# Fitting a nanobody around a loop phenylalanine

A phenylalanine in a surface loop is the landmark of this site on a thioredoxin family protein from Clostridium. The binder modelled against it is a nanobody of 116 residues. Every structure and change in binding described here is a computational prediction, unconfirmed by measurement.

Target: MIKVSVIESIKNLIQDNKLVLLYIYSRQCSVCHALLPKIKFLLKKYPEIKLKVISIDDCTEVAGEFSIFTVPTVMLYINGKEYIRRARFISIEELDKSIERYYKIMFG

Starting nanobody: EVQLVESGGGLVQPGRSLTLSCAASGFTVSSNDMGWYRQAPGKQRELVAAISGDNIFYADSVKGRFTISRDNAKNSIYLQMNSLRPEDTALYYCAARLLSTGKTYWGQGTQVTVSS

Modelled complex:
């Protein structure tokens, strides 16, 4: 019933905010469970980034819309455009470095 | 030129098996993300199975019945579909995401119809 609404909600979030980080997971993914708290902690350094956590189990159509082939997948959108995509084996240190580069360009 | 060509679809009875093939050209399947999606009439396209490096993902609806595999020598991926049900009826697409460009490519699709 609301699966189209979920995709449209995600698209609106991406369009309406300067920085959005999407975190795509599945409920059976233990690595995803362990990584999410680390992502949340990392984003304390970046208060302008909106975090959206999405379960692929709740809406498999999200995988098609955002070209998801595995979990976890992390994507950073800047002004509606995708600039970072990491999947499978995500290093927090490398992700932080990539985010920091874009964040400094936007906010000094 | 990137191309994905699916084959192996058809009309089968419930409980039977089919193998779908996807031949890729213009890139190497082993170095990129590959998957099978399906779209039933009136529904949105959904992920069925994917292979990314050594990681394999299956949608819950097909786990234990479908198997994705990759043949690097033939630059192809396959979907072995066992114990087919009427609800598996759909147009099945091969898809690739090239890691070098971030672009996603889709095949034309191959129809699978499961009916008595």
């Amino acid at each position: 019933m609301i699966k189209v609404s979920v995709i449209e909600s995600i698209k609106n979030l991406i369009q309406d905010n300067k920085l959005v980080l999407l975190y795509i997971y599945s409920r059976q993914c233990s690595v995803c469970h362990a990584l999410l708290p680390k992502i949340k902690f990392l984003l304390k350094k970046y208060p302008e980034i909106k975090l959206k956590v999405i379960s692929i189990d709740d809406c498999t159509e999200v995988a098609g819309e955002f070209s998801i082939f595995t979990v976890p997948t992390v994507m950073l959108y800047i002004n509606g455009k995708e600039y970072i995509r990491r999947a499978r084996f995500i290093s927090i240190e490398e992700l932080d470095k990539s985010i920091e580069r874009y964040y400094k360009i936007m906010f000094g | 030129e990137v191309q994905l060509v699916e084959s192996g679809g058809g009309l089968v009875q419930p409980g039977r098996s089919l193998t779908l093939s996807c031949a890729a050209s213009g890139f190497t399947v082993s170095s990129n993300d590959m998957g099978w999606y399906r779209q039933a009439p009136g529904k949105q396209r959904e992920l069925v199975a994917a292979i990314s490096g050594d990681n394999i993902f299956y949608a819950d609806s097909v786990k234990g019945r479908f198997t994705i595999s990759r043949d690097n020598a033939k630059n192809s991926i396959y979907l072995q579909m066992n114990s087919l049900r009427p609800e598996d009826t759909a147009l099945y697409y091969c898809a690739a995401r090239l890691l070098s460009t971030g672009k996603t490519y889709w095949g034309q699709g191959t129809q699978v119809t499961v009916s008595s």

Numbering runs sequentially along each chain, without an antibody scheme. The phenylalanine is the target's F69, and the binder surrounds it with D33 from the CDR1 loop, Y37 from the framework, A50 from CDR2, and A95 and R97 from CDR3. Nearby, CDR2 meets the target's T70 and R88, while the framework lies along a helix bearing the target's T60, E61, A63 and G64.

## The residues around F69

Step 1 mutates the binder from A to V at position 50 and R to H at position 97. Both original residues touch target F69, and R97 also lies against target R85 and forms a salt bridge with target E82. True or false: is this variant predicted to bind less tightly than the starting design?

Result: True, it is. No reliable binding arrangement emerges, so its contacts are unknown. Valine may crowd F69, or histidine may lack arginine's reach, but the two effects cannot be separated.

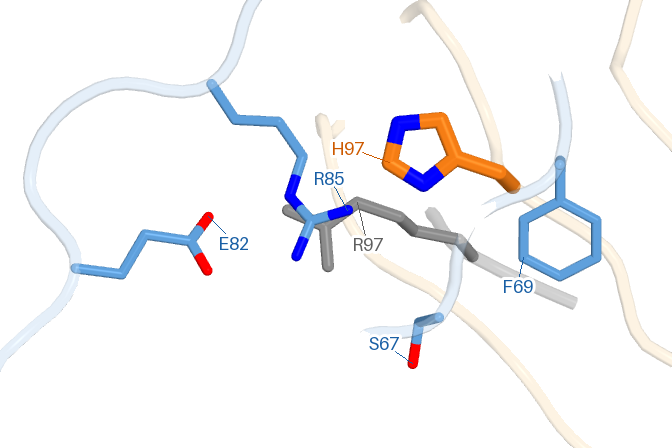
R to H at position 97, with the old side chain gray, the new one orange, and target S67, F69, E82 and R85 blue. In every panel, a dashed line is a polar contact in that particular model; the text counts only contacts that most of the models share.

Step 2 changes only R to Y at position 97, replacing the arginine that spans target F69, E82 and R85. Does that leave predicted binding better or worse?

Result: Worse. The variant cannot be placed confidently on the target. Tyrosine could in principle stack on F69, but a rigid, neutral ring seems a poor substitute for a flexible, charged chain.

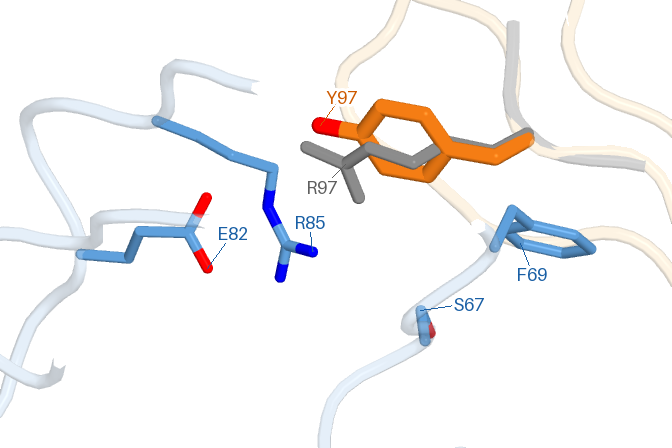
R to Y at position 97, overlaid on the earlier pose beside target F69, E82 and R85.

Step 3 tries S to E at position 52. The serine rests on target T70 and hydrogen bonds with target R88, partly through the backbone. Is the prediction a gain, a loss or neutral?

Result: A loss, with no dependable model of the complex. A negative charge near R88 looks attractive, but glutamate may be too long for a spot where the chains approach so closely.

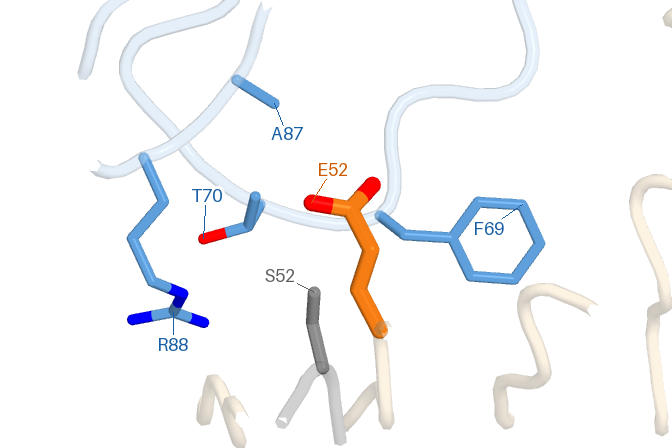
S to E at position 52, near target F69, T70 and R88.

Step 4 combines G to M at position 35 with R to E at position 97. The glycine only grazes target F69, while the arginine contacts target F69, E82 and R85. In which direction does the pair push predicted binding?

Result: Downward, and the binding geometry is unresolved. Either the added bulk or the reversed charge could be responsible.

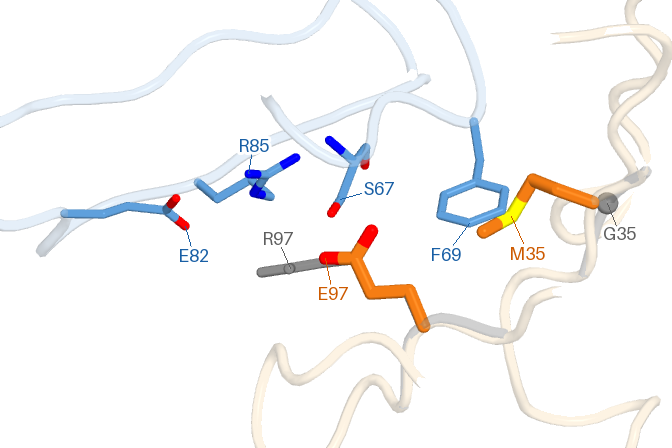
R to E at position 97 and G to M at position 35, overlaid on the earlier pose near target F69, E82 and R85.

Step 5 makes A to W at position 96, where alanine just brushes target F69. True or false: is weaker binding expected?

Result: True. No convincing complex is found. Tryptophan may disturb the base of CDR3, where its neighbours A95 and R97 both meet target F69.

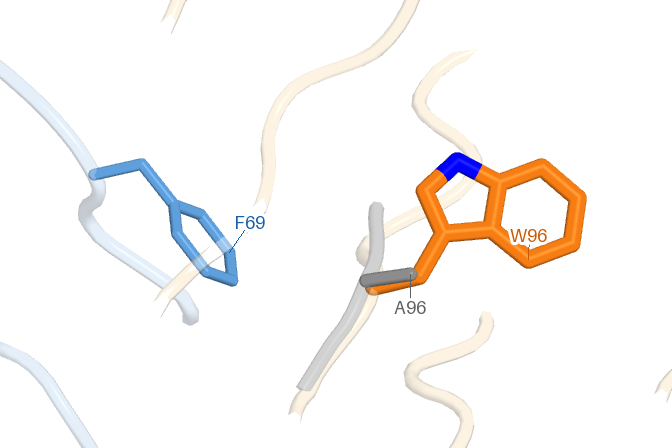
A to W at position 96, superimposed on the earlier pose with target F69.

Step 6 pairs S to A at position 52 with R to K at position 97. The serine meets target T70 and R88, and the arginine meets target F69, E82 and R85. Is modelled binding better or worse?

Result: Worse, without a trustworthy pose. Alanine drops a hydroxyl, and lysine keeps the charge but lacks arginine's flat guanidinium group. Either conservative change might be the costly one.

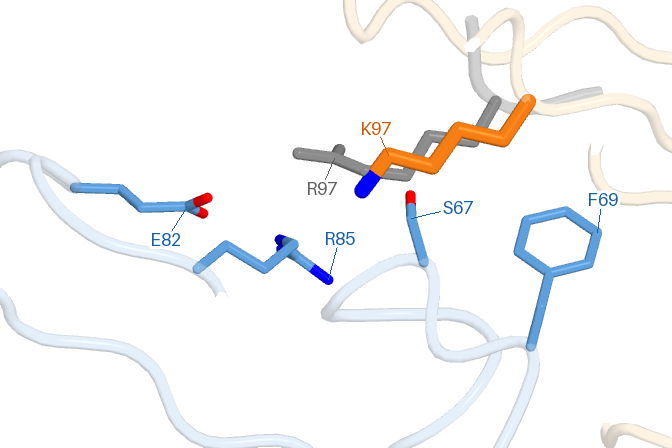
R to K at position 97, beside target F69, E82 and R85.

Step 7 makes R to E at position 97 alone, reversing the charge that sits between target E82 and R85, next to F69. Is the computed effect a gain, a loss or neutral?

Result: A loss, so this mutation is harmful even without the methionine of step 4. Its contacts are uncertain. Glutamate might suit R85, but it would probably repel E82 and cover less of F69.

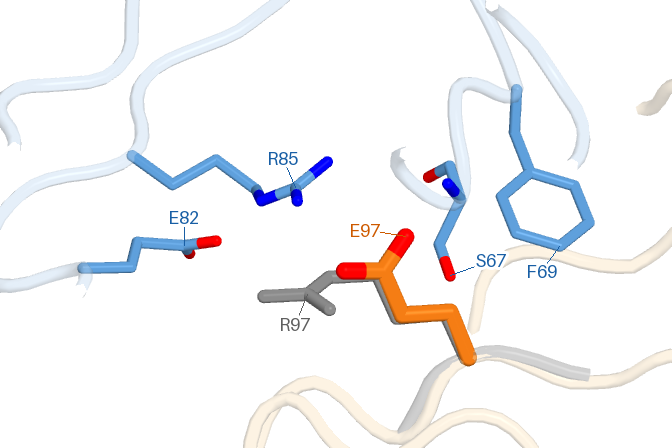
R to E at position 97, overlaid on the earlier pose with target F69, E82 and R85.

## The tips of CDR2 and CDR3

Step 8, still working from the starting design, makes D to G at position 54 and N to S at position 55. D54 has no consistent target contact, while N55 hydrogen bonds with target T70 and leans on target R88. Which way does predicted binding move?

Result: Upward, and both mutations are carried forward in the best design so far. S55 still touches R88 but loses the bond to T70. Binder E46 also loses its hydrogen bond to target T60, and binder T104 its packing against target S67. These losses do not explain the gain. Glycine and serine may let the loop turn more comfortably, though neither can be credited alone.

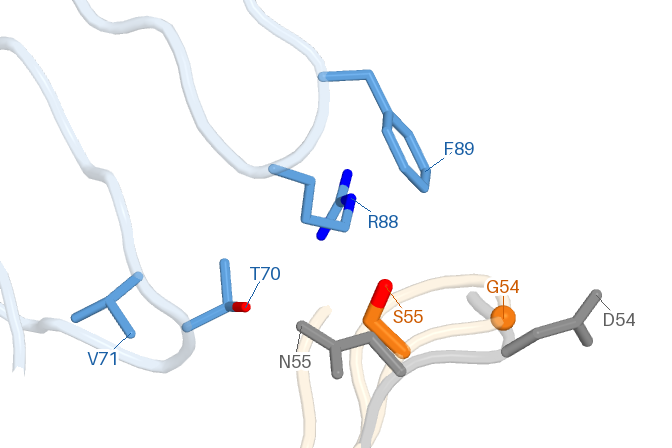
D to G at position 54 and N to S at position 55, near target T70, V71, R88 and F89.

Step 9 tries T to I at position 101, a CDR3 residue with no lasting contact with the target. True or false: is it predicted to bind less tightly than the best design so far?

Result: False; predicted binding is roughly equal, and the mutation is not kept. Isoleucine finds no steady partner either, so its extra hydrophobic surface presumably goes unused.

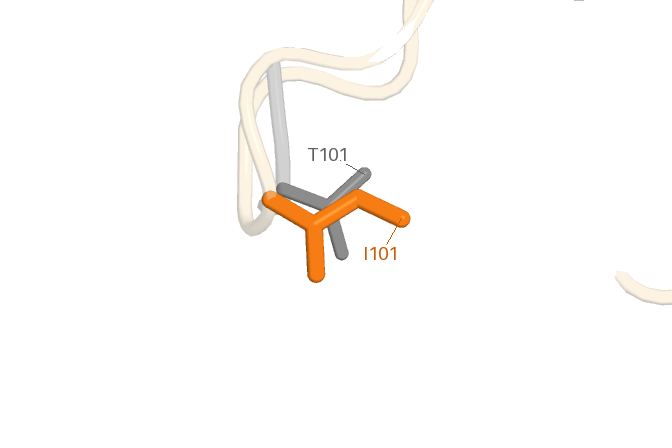
T to I at position 101, with no target residue close enough to be drawn.

## Where CDR1 and CDR2 face F69 and R88

Step 10 makes G to W at position 35, where glycine skims target F69. In which direction does this push modelled binding?

Result: Sharply downward, with no credible docking. The space beside glycine may be room that F69 or neighbouring binder side chains need.

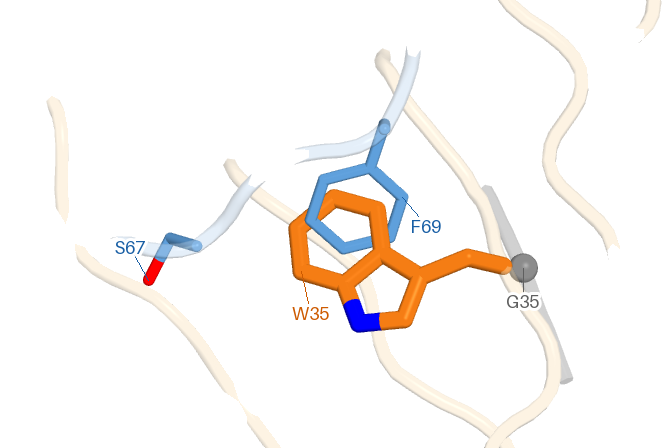
G to W at position 35, laid over the earlier pose with target S67 and F69.

Step 11 combines D to I at position 33 with T to S at position 104. In the best design so far, D33 touches target F69 and forms a salt bridge with target R88, while T104 hydrogen bonds with target S67. Is predicted binding better or worse?

Result: Far worse, and the new contacts cannot be assigned. Isoleucine cannot form the salt bridge, whereas serine retains a hydroxyl. That makes position 33 the likelier cause, but no variant isolates it.

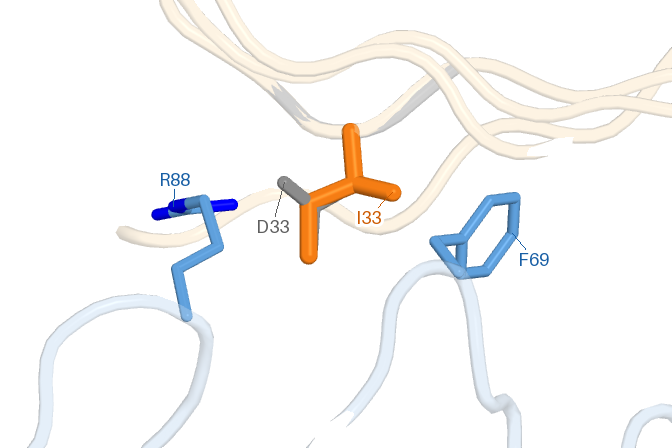
D to I at position 33, overlaid on the earlier pose with target F69 and R88.

Step 12 tries S to I at position 52, where serine nestles against target T70 and R88 and hydrogen bonds with the latter. Is the predicted effect a gain, a loss or neutral?

Result: A large loss, with no well-defined complex. Isoleucine adds bulk and removes the hydroxyl. Together with the glutamate and alanine variants, this suggests a preference for a side chain that is both small and polar.

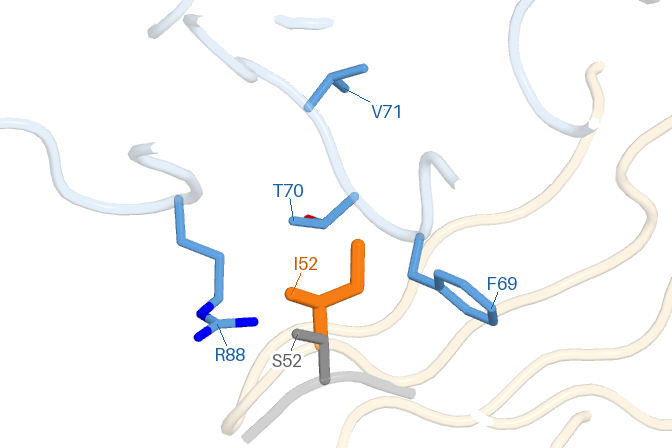
S to I at position 52, superimposed on the earlier pose near target F69, T70, V71 and R88.

Step 13 makes A to L at position 50, enlarging a methyl group that rests against target F69. True or false: does predicted binding weaken?

Result: True, and by a lot. The pose is uncertain, but crowding is a plausible cause, and it would fit the valine variant in step 1 too. A hydrophobic side chain suits an aromatic ring only if there is room for both.

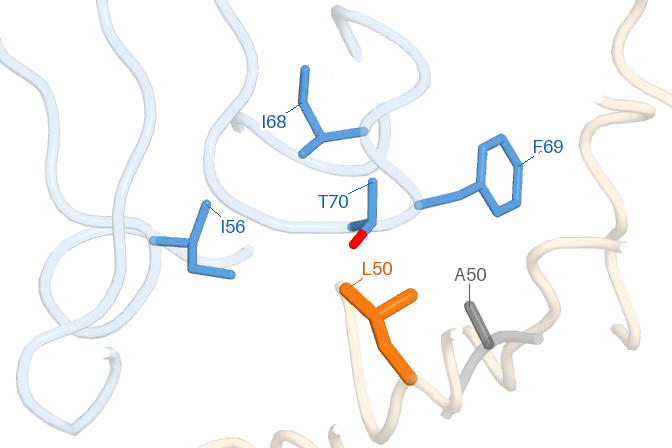
A to L at position 50, among target I56, I68, F69 and T70.

## The edge of CDR2 near T70 and V71

Step 14 tries F to W at position 57. The binder's phenylalanine sits against the target's I56 and V71. Does the larger ring leave computed binding better or worse?

Result: Worse. W57 keeps target I56 but loses V71. Binder S52 parts from target T70, and binder S55 from target R88, although binder E46 regains its bond to target T60 and binder T104 reaches target F69. The extra bulk seems to nudge CDR2 out of place.

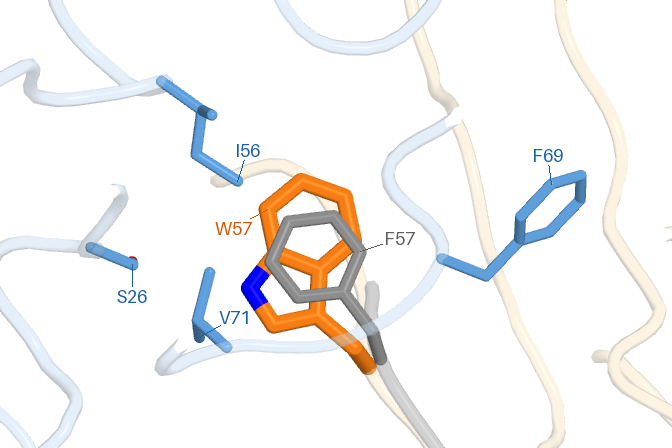
F to W at position 57, with target S26, I56, F69 and V71.

Step 15 makes S to A at position 55 and I to L at position 56. S55 touches target R88, while the binder's own I56 has no regular target partner. Is the prediction a gain, a loss or neutral?

Result: Neutral, so neither mutation is kept. A55 still touches R88 and L56 stays out of contact, suggesting that the hydroxyl at position 55 contributes little.

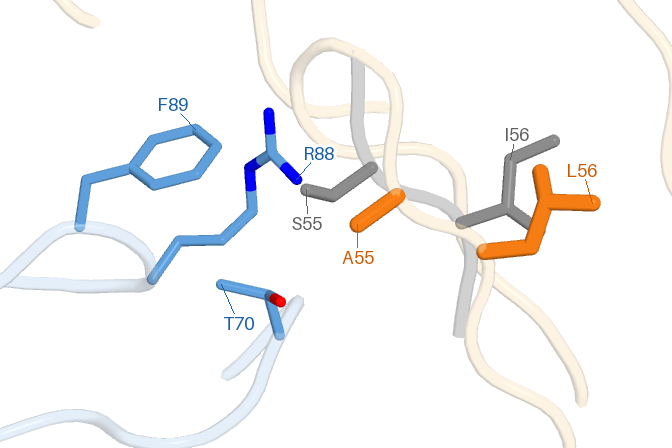
S to A at position 55 and I to L at position 56, near target T70, R88 and F89.

Step 16 makes F to L at position 57, replacing the ring that contacts target I56 and V71. Which way does predicted binding go?

Result: Strongly upward, and L57 joins G54 and S55 in the best design so far. Leucine keeps target V71 and trades target I56 for T70. Binder E46 recovers its hydrogen bond to target T60 and now touches target E61, despite their like charges. Binder Y37 loses its bond to the backbone of target A63, and S55 leaves target R88. A smaller hydrophobic side chain probably lets the nanobody settle more snugly against the F69 loop.

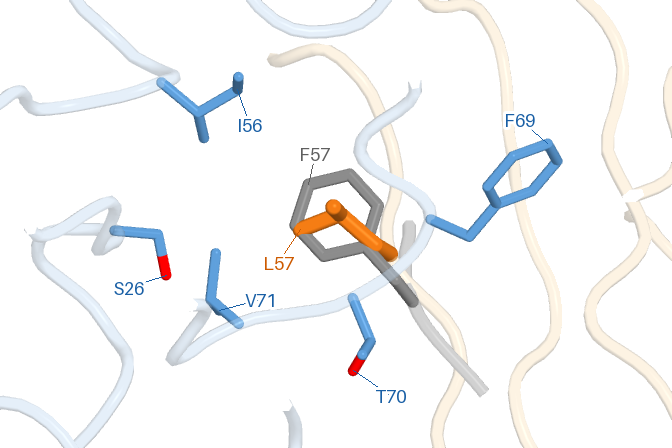
F to L at position 57, with target I56, F69, T70 and V71.

Step 17 combines L to Y at position 57 with T to M at position 104. L57 rests on target T70 and V71, while T104 hydrogen bonds with target S67 and touches both it and F69. True or false: is this variant expected to bind less tightly than the best design so far?

Result: True, far less tightly, and no reliable pose remains. Tyrosine restores aromatic bulk, and methionine removes a hydroxyl while adding length. Either or both could account for the drop.

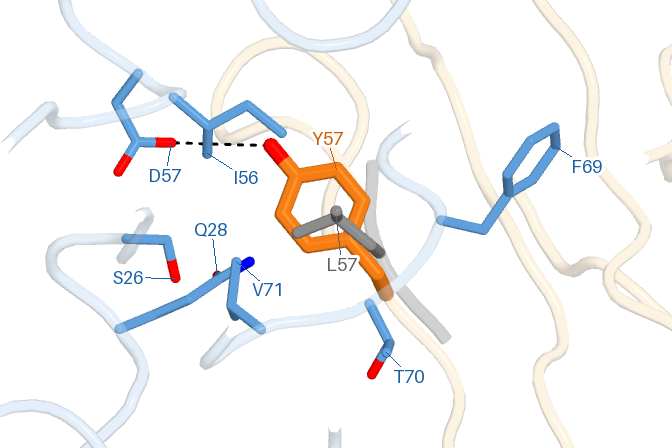
L to Y at position 57, near target I56, D57, T70 and V71.

## What this target wants from a binder

The best design overall comes from step 16. It carries D to G at position 54, N to S at position 55 and F to L at position 57. It is predicted to bind far better than the start, with moderate confidence in the modelled interface.

Final nanobody: EVQLVESGGGLVQPGRSLTLSCAASGFTVSSNDMGWYRQAPGKQRELVAAISGGSILYADSVKGRFTISRDNAKNSIYLQMNSLRPEDTALYYCAARLLSTGKTYWGQGTQVTVSS

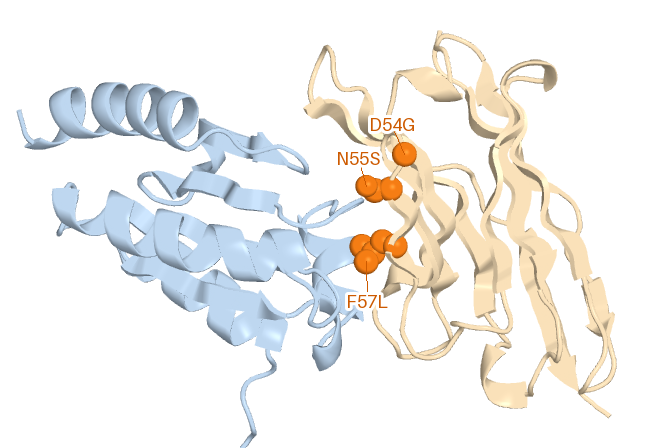
The whole final complex, with the target pale blue, the binder pale orange and the side chains that differ from the start as orange spheres.

The predictions favor preserving the cradle around target F69, formed by binder D33, Y37, A50, A95, R97 and T104. Positions 35, 50 and 96 do best kept small. Arginine beats every variant tried at 97, though its salt bridge to target E82 is absent from the final model, so shape may matter as well as charge. The case for D33 and T104 is weaker, since they change only in double mutants. Binder Y37, Q44, E46 and L47 cover the target's helix, but they, like A95, remain untested.

Along CDR2, the predictions favor a small polar serine at 52 facing target T70 and R88, glycine with a small neighbour at 54 and 55, and a compact hydrophobic leucine at 57 against target T70 and V71. They argue against aromatic rings at 57, larger residues at 52, a negative charge at 97 and extra bulk around target F69.